Changing an antibody Fv against a DUF1653-like domain

The binder covers the N-terminal loop of a DUF1653-like domain from Candidatus Uhrbacteria, along with a short helix and neighbouring strands. This surface mixes hydrophobic side chains with several aspartates. Every structure here is modelled, and each effect on binding is a computed judgement of the predicted interface, with nothing measured.

Target: MAPDLIQPGGTYQHYKGNVYKVIGVGKMEATQEDVVVYQGADHGSPIWVRSLAEFFSDVEWEGKTVPRYKFLSF

Starting Fv: VH: EVQLVESGGGLVKPGGSLRLSCAASGFTGSLIVLSWVRQTPEKRLEWVATIIWSRSQKYFPDSVQGRFTISRDNAKNSLYLQMNSLRAEDTAVYYCARSALLGFVFNMDSWGQGTTVTVSS VL: DIVMTQTPLSLSVTPGQPASISCKSSQSLSAPNLGNILNWYLQKPGQSPQLLIYLASNRFSGVPDRFSGSGSGTDFTLKISRVEAEDVGVYYCLQRKQLPYTFGGGTKVEIK

Folding the sequences together gives this model.
């Protein structure tokens, strides 16, 4: 699957190691900004919303520049 | 009003280098997915490179891997293609493209006018 | 690599008549919960490619309703219900399901 697909039901890893399942993409009604909707694997985890730009951003982590989220699998 | 303008094409000998630029203007919001696509003299379209907002996420087909580098300056809304070790088969019109999210998938909905690269002895 | 095969290589159409272009992929373009990741583009003479259809069947904004896309899996069709002079150019399909992104070889449409 292409790396620029945001796959509903896909599993992504945050740079700190936690794993999330993407529910889908959407728009923030007020700003019309594209967002990603996702949820952690643990029971009771909240549904998170993050801008598309931030979802695809780099971060500085342990002295390296790494992606914020990395696709793992379905 | 949205516009992508390529520049930097020209005539270059095999083994040479060339740097293409693409200036984006008029777009609202962040330019998440940017690509280069080339069109050969035979009119075939070939994808050449993609860079995502995360500048560490860069992708290339095998035909240019290791020879081409893609980069972006998000503050200037500019995209670059550094082409090294050029070969005759790299002769093409090079288009810059922006992909927008349509139906939950990125689609190249905006293309520049193209800049011509000719690799010849 | 996913090979994209377009037929025919060229079409000569009487104005007002329908046209049909086939695009076949060597692998399924279906993606879970996203549909078929196939685009159609038109490149008019002297212009850059322009998006016509995304996700196999959705018309891009501003594209006339005489253009329609259909198909799934490996078989896709672009139809023009009544060809007009402004429809002349080369039509390309594109898959973006997996790297490398690959185009079909193109179908040239002319008015006879």
């Amino acid at each position: 699957m292409a790396p620029d697909l945001i796959q509903p039901g896909g599993t992504y890893q945050h740079y700190k190691g936690n794993v999330y399942k993407v529910i889908g993409v959407g728009k923030m009604e007020a700003t019309q900004e594209d967002v990603v909707v996702y949820q952690g694997a643990d029971h009771g985890s909240p549904i998170w919303v993050r801008s598309l730009a931030e979802f695809f951003s780099d971060v500085e982590w342990e002295g390296k520049t790494v992606p914020r989220y990395k696709f793992l699998s379905f | 009003e949205v516009q992508l303008v390529e520049s930097g094409g020209g005539l270059v000998k095999p083994g040479g280098s060339l740097r293409l630029s693409c200036a984006a203007s008029g777009f609202t919001g962040s330019l998440i997915v940017l690509s280069w696509v080339r069109q050969t003299p035979e009119k075939r379209l070939e994808w050449v490179a993609t860079i995502i907002w995360s500048r560490s996420q860069k992708y290339f087909p095998d035909s240019v891997q290791g020879r081409f580098t893609i980069s972006r300056d998000n503050a200037k809304n500019s995209l670059y293609l550094q082409m090294n070790s050029l070969r005759a088969e790299d002769t093409a019109v090079y288009y810059c493209a922006r992909s927008a999210l349509l139906g939950f998938v990125f689609n190249m909905d905006s293309w520049g006018q193209g800049t011509t690269v000719t690799v010849s002895s | 690599d996913i090979v994209m095969t377009q037929t025919p290589l060229s079409l000569s159409v009487t104005p007002g008549q329908p046209a049909s272009i086939s695009c076949k992929s060597s692998q399924s373009l279906s993606a879970p919960n996203l549909g078929n990741i196939l685009n159609w583009y038109l490149q008019k003479p002297g212009q850059s490619p322009q998006l016509l259809i995304y996700l196999a069947s959705n018309r891009f904004s501003g594209v006339p309703d005489r253009f329609s896309g259909s198909g799934s899996g490996t078989d896709f069709t672009l139809k023009i219900s009544r060809v007009e002079a402004e429809d002349v150019g080369v039509y390309y399909c594109l898959q973006r399901k997996q790297l490398p992104y690959t185009f079909g070889g193109g179908t040239k449409v002319e008015i006879k």

Numbering runs sequentially along each chain and follows no antibody scheme. Binder residues are marked VH or VL, and unmarked residues belong to the target. Each step is compared with the parent, the best design so far. Changes come in groups, so explanations for single positions are inferences.

Step 1. VH I52→F, L101→Y and F106→Y come out behind in the prediction. In the parent, VH I52 and F106 both rest against target D4 and F56, while VH L101 covers V25 and D34. All three replacements are larger and may crowd the interface, but the variant's pose is too uncertain to tell.

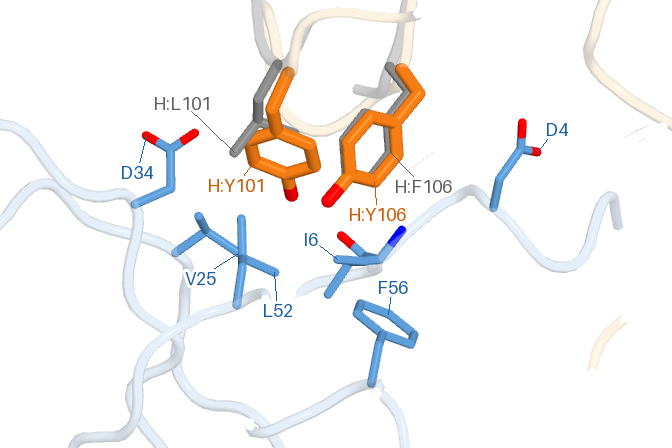
VH L101→Y and F106→Y with target D4, V25, D34, L52 and F56; old side chains are gray, new ones orange and target residues blue. In every panel, a dashed line is a polar contact in that particular model; the description keeps to bonds found in a majority of the models.

Step 2. With VH S56→D, VL N33→M and VL L34→Y, the prediction falls behind. VL Y34 spreads along the target's N-terminal loop and hydrogen-bonds to I6 and Q7, although VL M33 gives up a bond to the P8 backbone. In CDR-H2, VH S56 was hydrogen-bonded to target D58, and the aspartate loses that hold, plausibly because the two acids repel.

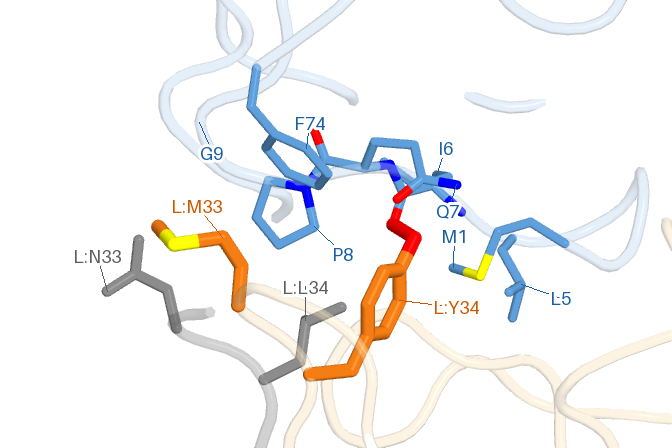
VL L34→Y and N33→M with target M1, L5, I6, Q7, P8 and F74.

Step 3. VH I32→L, L101→M and F106→H come out level in the prediction, so the parent stays. VH L32 still lies against helix residues L52 and A53, and VH M101 adds L52 to its partners. VH H106 trades packing on D4, L52 and F56 for a hydrogen bond to the D4 backbone, while VH S56 lets go of D58. Gains and losses may cancel.

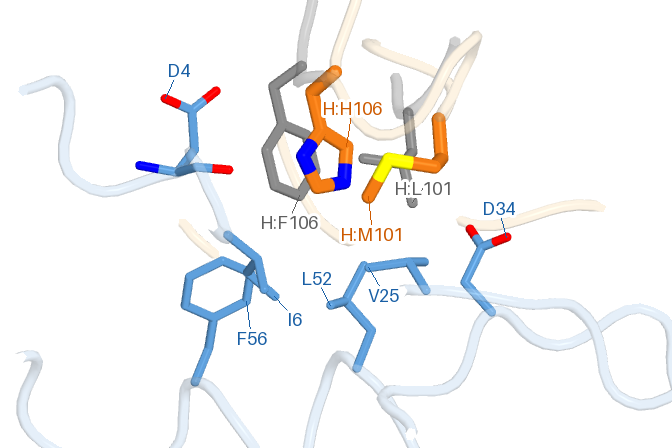
VH L101→M and F106→H with target D4, V25, D34, L52 and F56.

Step 4. VH Y59→R, VH F106→Q and VL L99→W leave the design behind in the prediction. VH R59 keeps the contact with P3, but VL W99 only grazes it. In CDR-H3, VH Q106 hardly reaches D4 and L52 and loses F56. A flexible amide is probably a poor substitute for a ring on this largely hydrophobic patch.

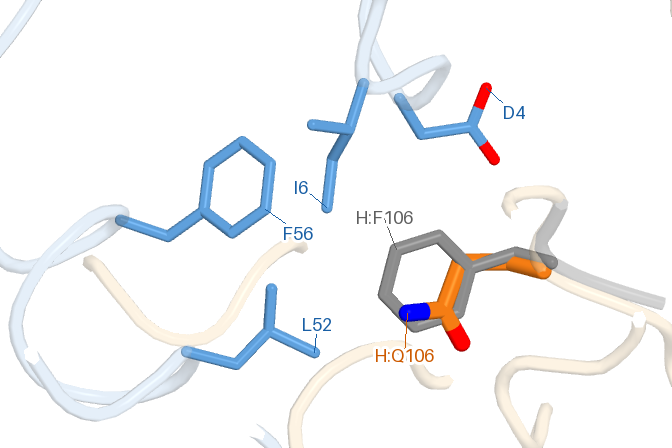
VH F106→Q with target D4, I6, L52 and F56.

Step 5. The combination of VH I52→V, VH R55→S and VL R96→T is predicted to be far behind. No reliable pose emerges. VH R55 only brushed D58, but VL R96 in CDR-L3 formed a salt bridge with D4, which threonine cannot replace. Valine also offers less surface to D4 and F56 than VH I52 did.

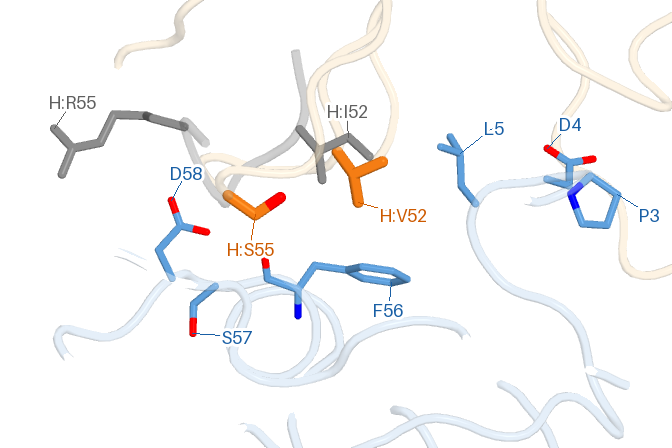
VH I52→V and R55→S with target P3, D4, F56, S57 and D58.

Step 6. VH W53→Y, VH L101→N and VL R96→F come out behind in the prediction. The pose is again unsettled, leaving only the old contacts as a guide. VH W53 lay on A53, VH L101 gave V25 a nonpolar partner, and VL R96 balanced the charge of D4. Asparagine and phenylalanine seem ill suited to those last two roles.

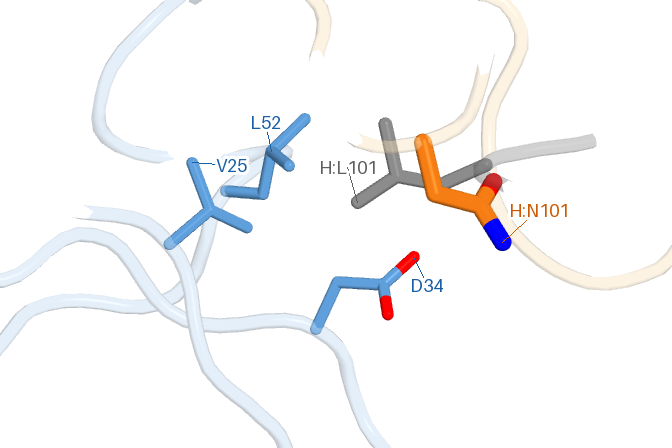
VH L101→N with target V25, D34 and L52.

Step 7. VH W53→M, VH S56→A and VL K97→L come out ahead in the prediction and form the new parent. The flexible VH M53 reaches F56 as well as A53. VH A56 loses the serine's side-chain bond to D58 but keeps the backbone one. VL L97 retains its backbone pairing with A2 and presents an uncharged side chain to M1. Nearby, VH I52 gains P3 and VH L101 gains L52, so broader hydrophobic packing may explain the advance.

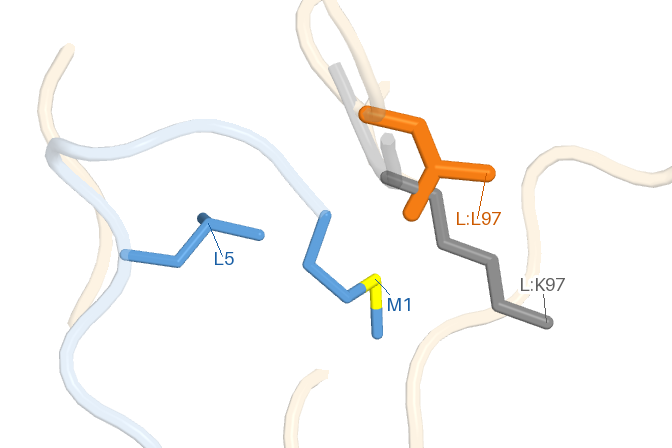
VL K97→L with target M1 and L5.

Step 8. After VH Y59→L, V105→I and F106→I, the design drops far behind in the prediction. VH L59 and I105 still meet P3 and L5, respectively. VH I106, however, loses L52 and only skims D4 and F56, and VH A56 no longer bonds to D58. Hydrophobicity alone seems insufficient at VH 106, where a flat ring spans more of the surface.

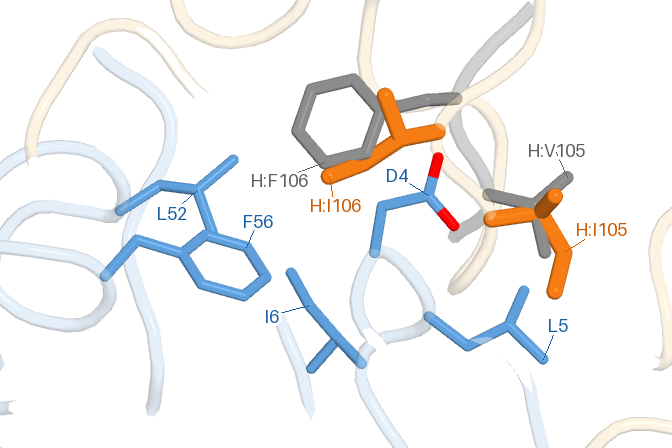
VH F106→I and V105→I with target D4, L5, I6, L52 and F56.

Step 9. VH S54→F, VH F104→Y and VL I37→L move ahead in the prediction, and all are carried forward. VH S54 had little contact with the target, whereas phenylalanine lies across A53 and S57 and pairs its backbone with D58. VH Y104 stays on V25, and VL L37 newly reaches L5. VH R55 gains a bond to the P3 backbone, though VH M53 leaves A53. Covering more of the helix and the residues just after it probably helps.

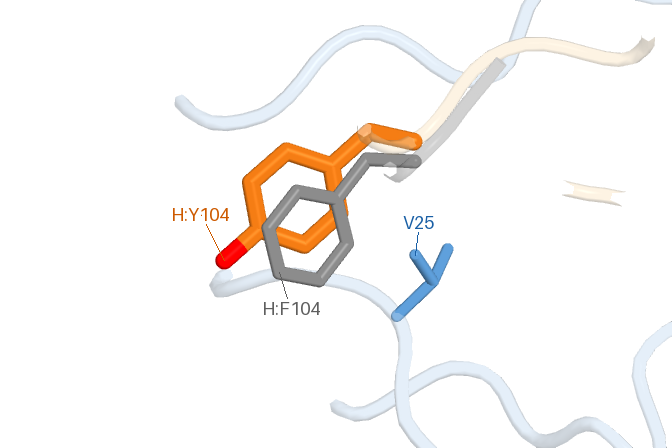
VH F104→Y with target V25.

Step 10. With VH I32→Y, VH I52→V and VL P32→M, the result is behind in the prediction. VL M32 touches F74 as the proline did. VH Y32 keeps L52 and A53 but loses F56, while the shorter VH V52 holds F56 and loses P3 and D4. The two isoleucines appear to bridge these surfaces better.

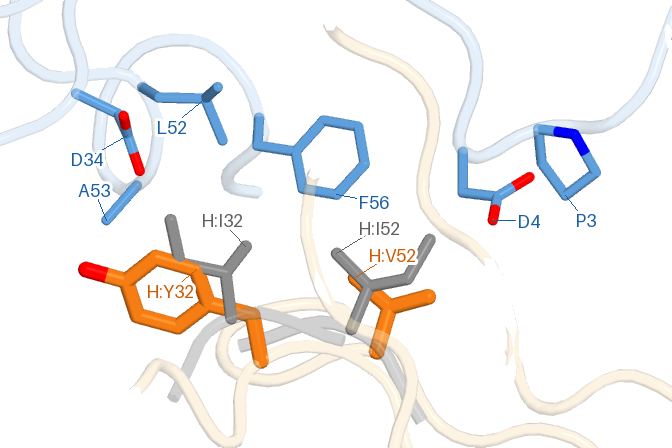
VH I32→Y and I52→V with target P3, D4, L52, A53 and F56.

Step 11. VH F54→Y, VH A56→D and VL L37→S come out far behind in the prediction. VH Y54 keeps only A53, VH D56 loses the backbone bond to D58, and VL S37 no longer reaches L5. Target F56 also slips away from VH I32, I52 and F106. As in step 2, placing an acid beside D58 is a likely contributor.

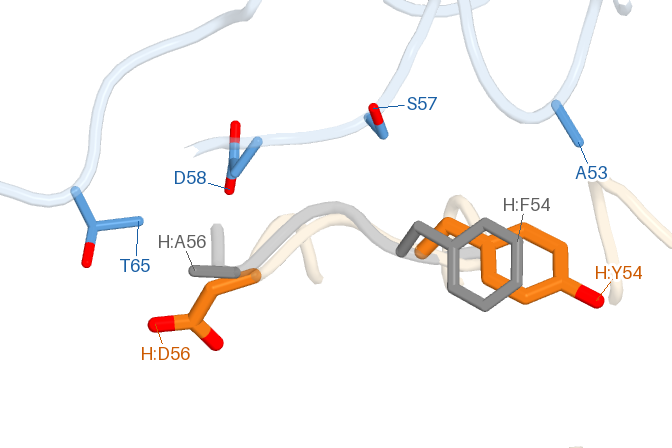
VH F54→Y and A56→D with target A53, S57, D58 and T65.

Step 12. The prediction puts VH F54→D, VL R96→G and VL L97→R far behind. The variant has no dependable pose. Chemically, it replaces the ring on A53 and S57 with an acid near D58, removes the salt bridge to D4, and returns a charge to the position beside M1. Any of these could matter.

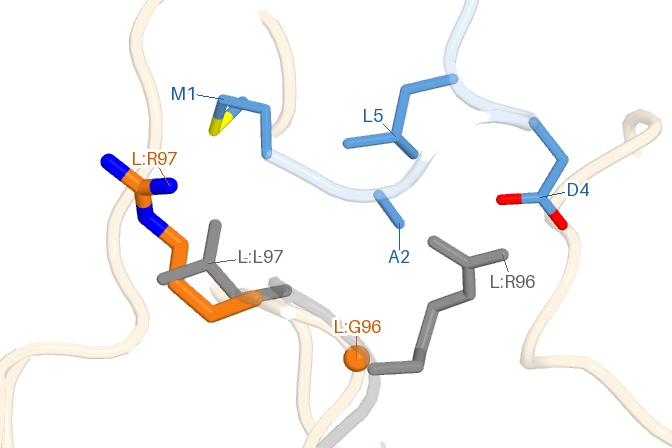
VL L97→R and R96→G, with the variant laid onto the parent's pose, beside target M1, A2, D4 and L5.

Step 13. VH Y59→A, VH V105→F and VL R96→Y land far behind in the prediction. The binder shifts on the target. VH A59 loses P3, VH F105 leaves L5 and merely brushes Q7, and VL Y96 finds no lasting partner in place of D4. Three holds on the N-terminal loop disappear together, which probably accounts for the shift.

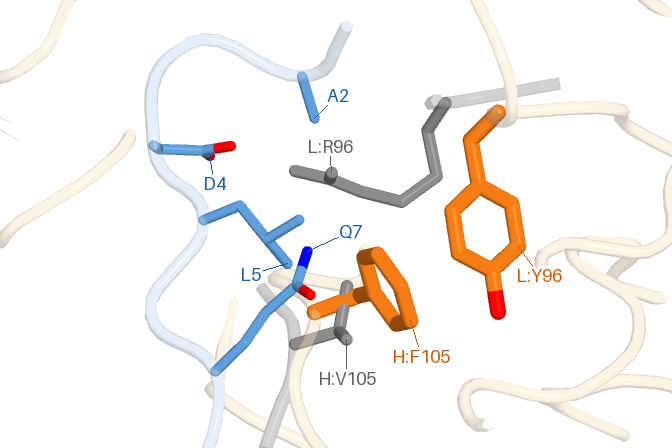
VH V105→F and VL R96→Y with target A2, D4, L5 and Q7.

Step 14. With VH R55→I, Y59→L and F106→Y, the design comes out far behind in the prediction. VH I55 and L59 both touch P3, but isoleucine loses the arginine's bonds to the P3 and F56 backbones. VH Y106 keeps L52 and hydrogen-bonds to D34, giving up D4 and F56. Its hydroxyl may draw the ring out of place, and VH F54 also loses S57 and D58.

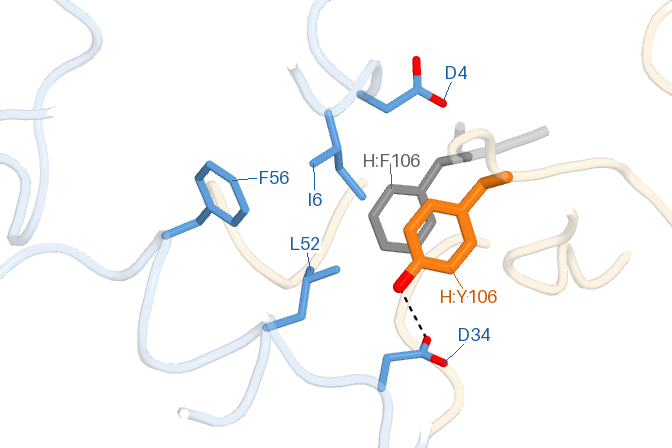
VH F106→Y with target D4, I6, D34, L52 and F56.

Step 15. VH L101→H, Y104→S and V105→W fall far behind in the prediction. Both VH H101 and S104 lose V25, though the serine bonds to the I6 backbone. The bulky VH W105 sits on P8 instead of L5. Even the unchanged VH F106 loses D4, L52 and F56, suggesting that CDR-H3 as a whole no longer seats well.

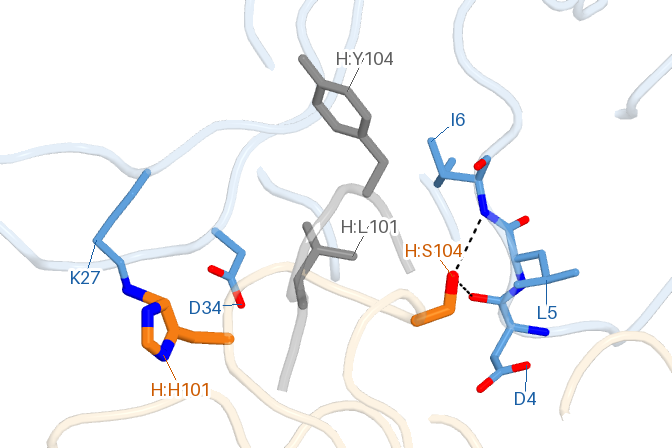
VH L101→H and Y104→S, with the parent laid onto the new pose, beside target D4, L5, I6, K27 and D34.

Step 16. VL N33→R, R96→K and L99→P come out ahead in the prediction and become the parent. In CDR-L1, the longer VL R33 keeps the bond to the P8 backbone and also reaches F74. VL K96 preserves the salt bridge to D4, and VL P99 stays against P3. Although VL L37 leaves L5, VH V33 now meets D4, and VH Y104 gains packing and a backbone bond with I6. The N-terminal loop seems to fit more closely.

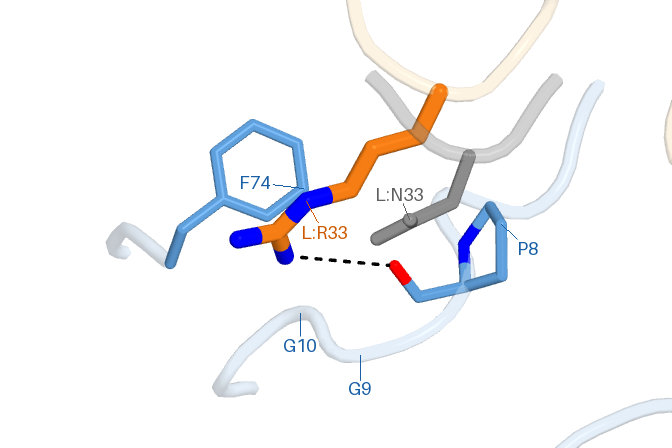
VL N33→R with target P8, G9, G10 and F74.

Step 17. VH T28→S, VH Y104→V and VL L97→F come out far behind in the prediction. VH 28 remains at the fringe near T31 and Q32, and VL F97 keeps the leucine's contacts with M1 and A2. VH V104 holds I6 and P8 but falls short of G24 and V25, while VH L101 loses L52 and VH F106 loses a backbone bond to D4. The missing ring is the most visible explanation.

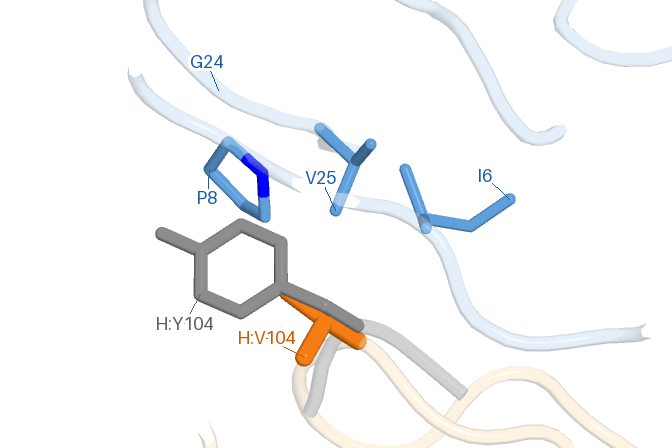
VH Y104→V with target I6, P8, G24 and V25.

The best design is that of step 16, which also carries the changes from steps 7 and 9. It is far ahead of the starting Fv in the prediction, with a confidently modelled interface.

Final Fv: VH: EVQLVESGGGLVKPGGSLRLSCAASGFTGSLIVLSWVRQTPEKRLEWVATIIMFRAQKYFPDSVQGRFTISRDNAKNSLYLQMNSLRAEDTAVYYCARSALLGYVFNMDSWGQGTTVTVSS VL: DIVMTQTPLSLSVTPGQPASISCKSSQSLSAPRLGNLLNWYLQKPGQSPQLLIYLASNRFSGVPDRFSGSGSGTDFTLKISRVEAEDVGVYYCLQKLQPPYTFGGGTKVEIK

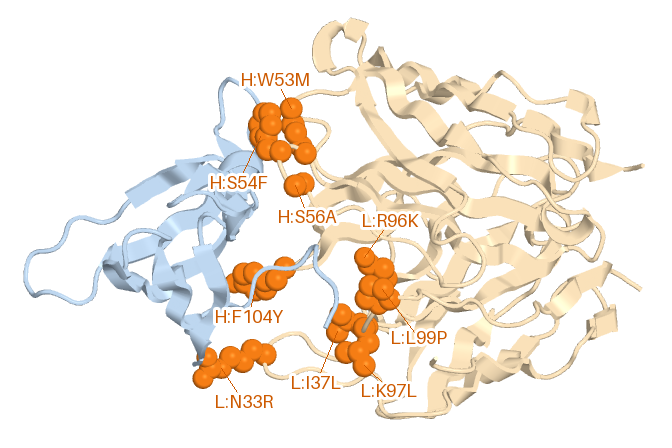
The final complex, with the target pale blue, the binder pale orange and side chains that differ from the start as orange spheres.

The predictions favor a binder that holds the target's N-terminal loop and helix together. Target D4 wants a positive partner, arginine or lysine, at VL 96. Along the rest of that loop, the favored residues are leucine at VL 97 for M1, tyrosine at VH 59 and proline at VL 99 for P3, valine at VH 105 for L5, and arginine at VL 33 for P8 and F74.

Around L52, A53 and F56, the predictions favor isoleucines at VH 32 and 52 and phenylalanines at VH 54 and 106, with VH R55 bonding to the target backbone. Leucine at VH 32 and histidine at VH 106 appear in a variant that holds level. Target V25 is best served by leucine or methionine at VH 101 and an aromatic ring at VH 104.

The changes to avoid, on these grouped comparisons, are acids at VH 54 or 56 near D58, uncharged residues at VL 96, added bulk at VH 105, and small side chains at VH 104. New hydrogen bonds do not reliably compensate for lost packing.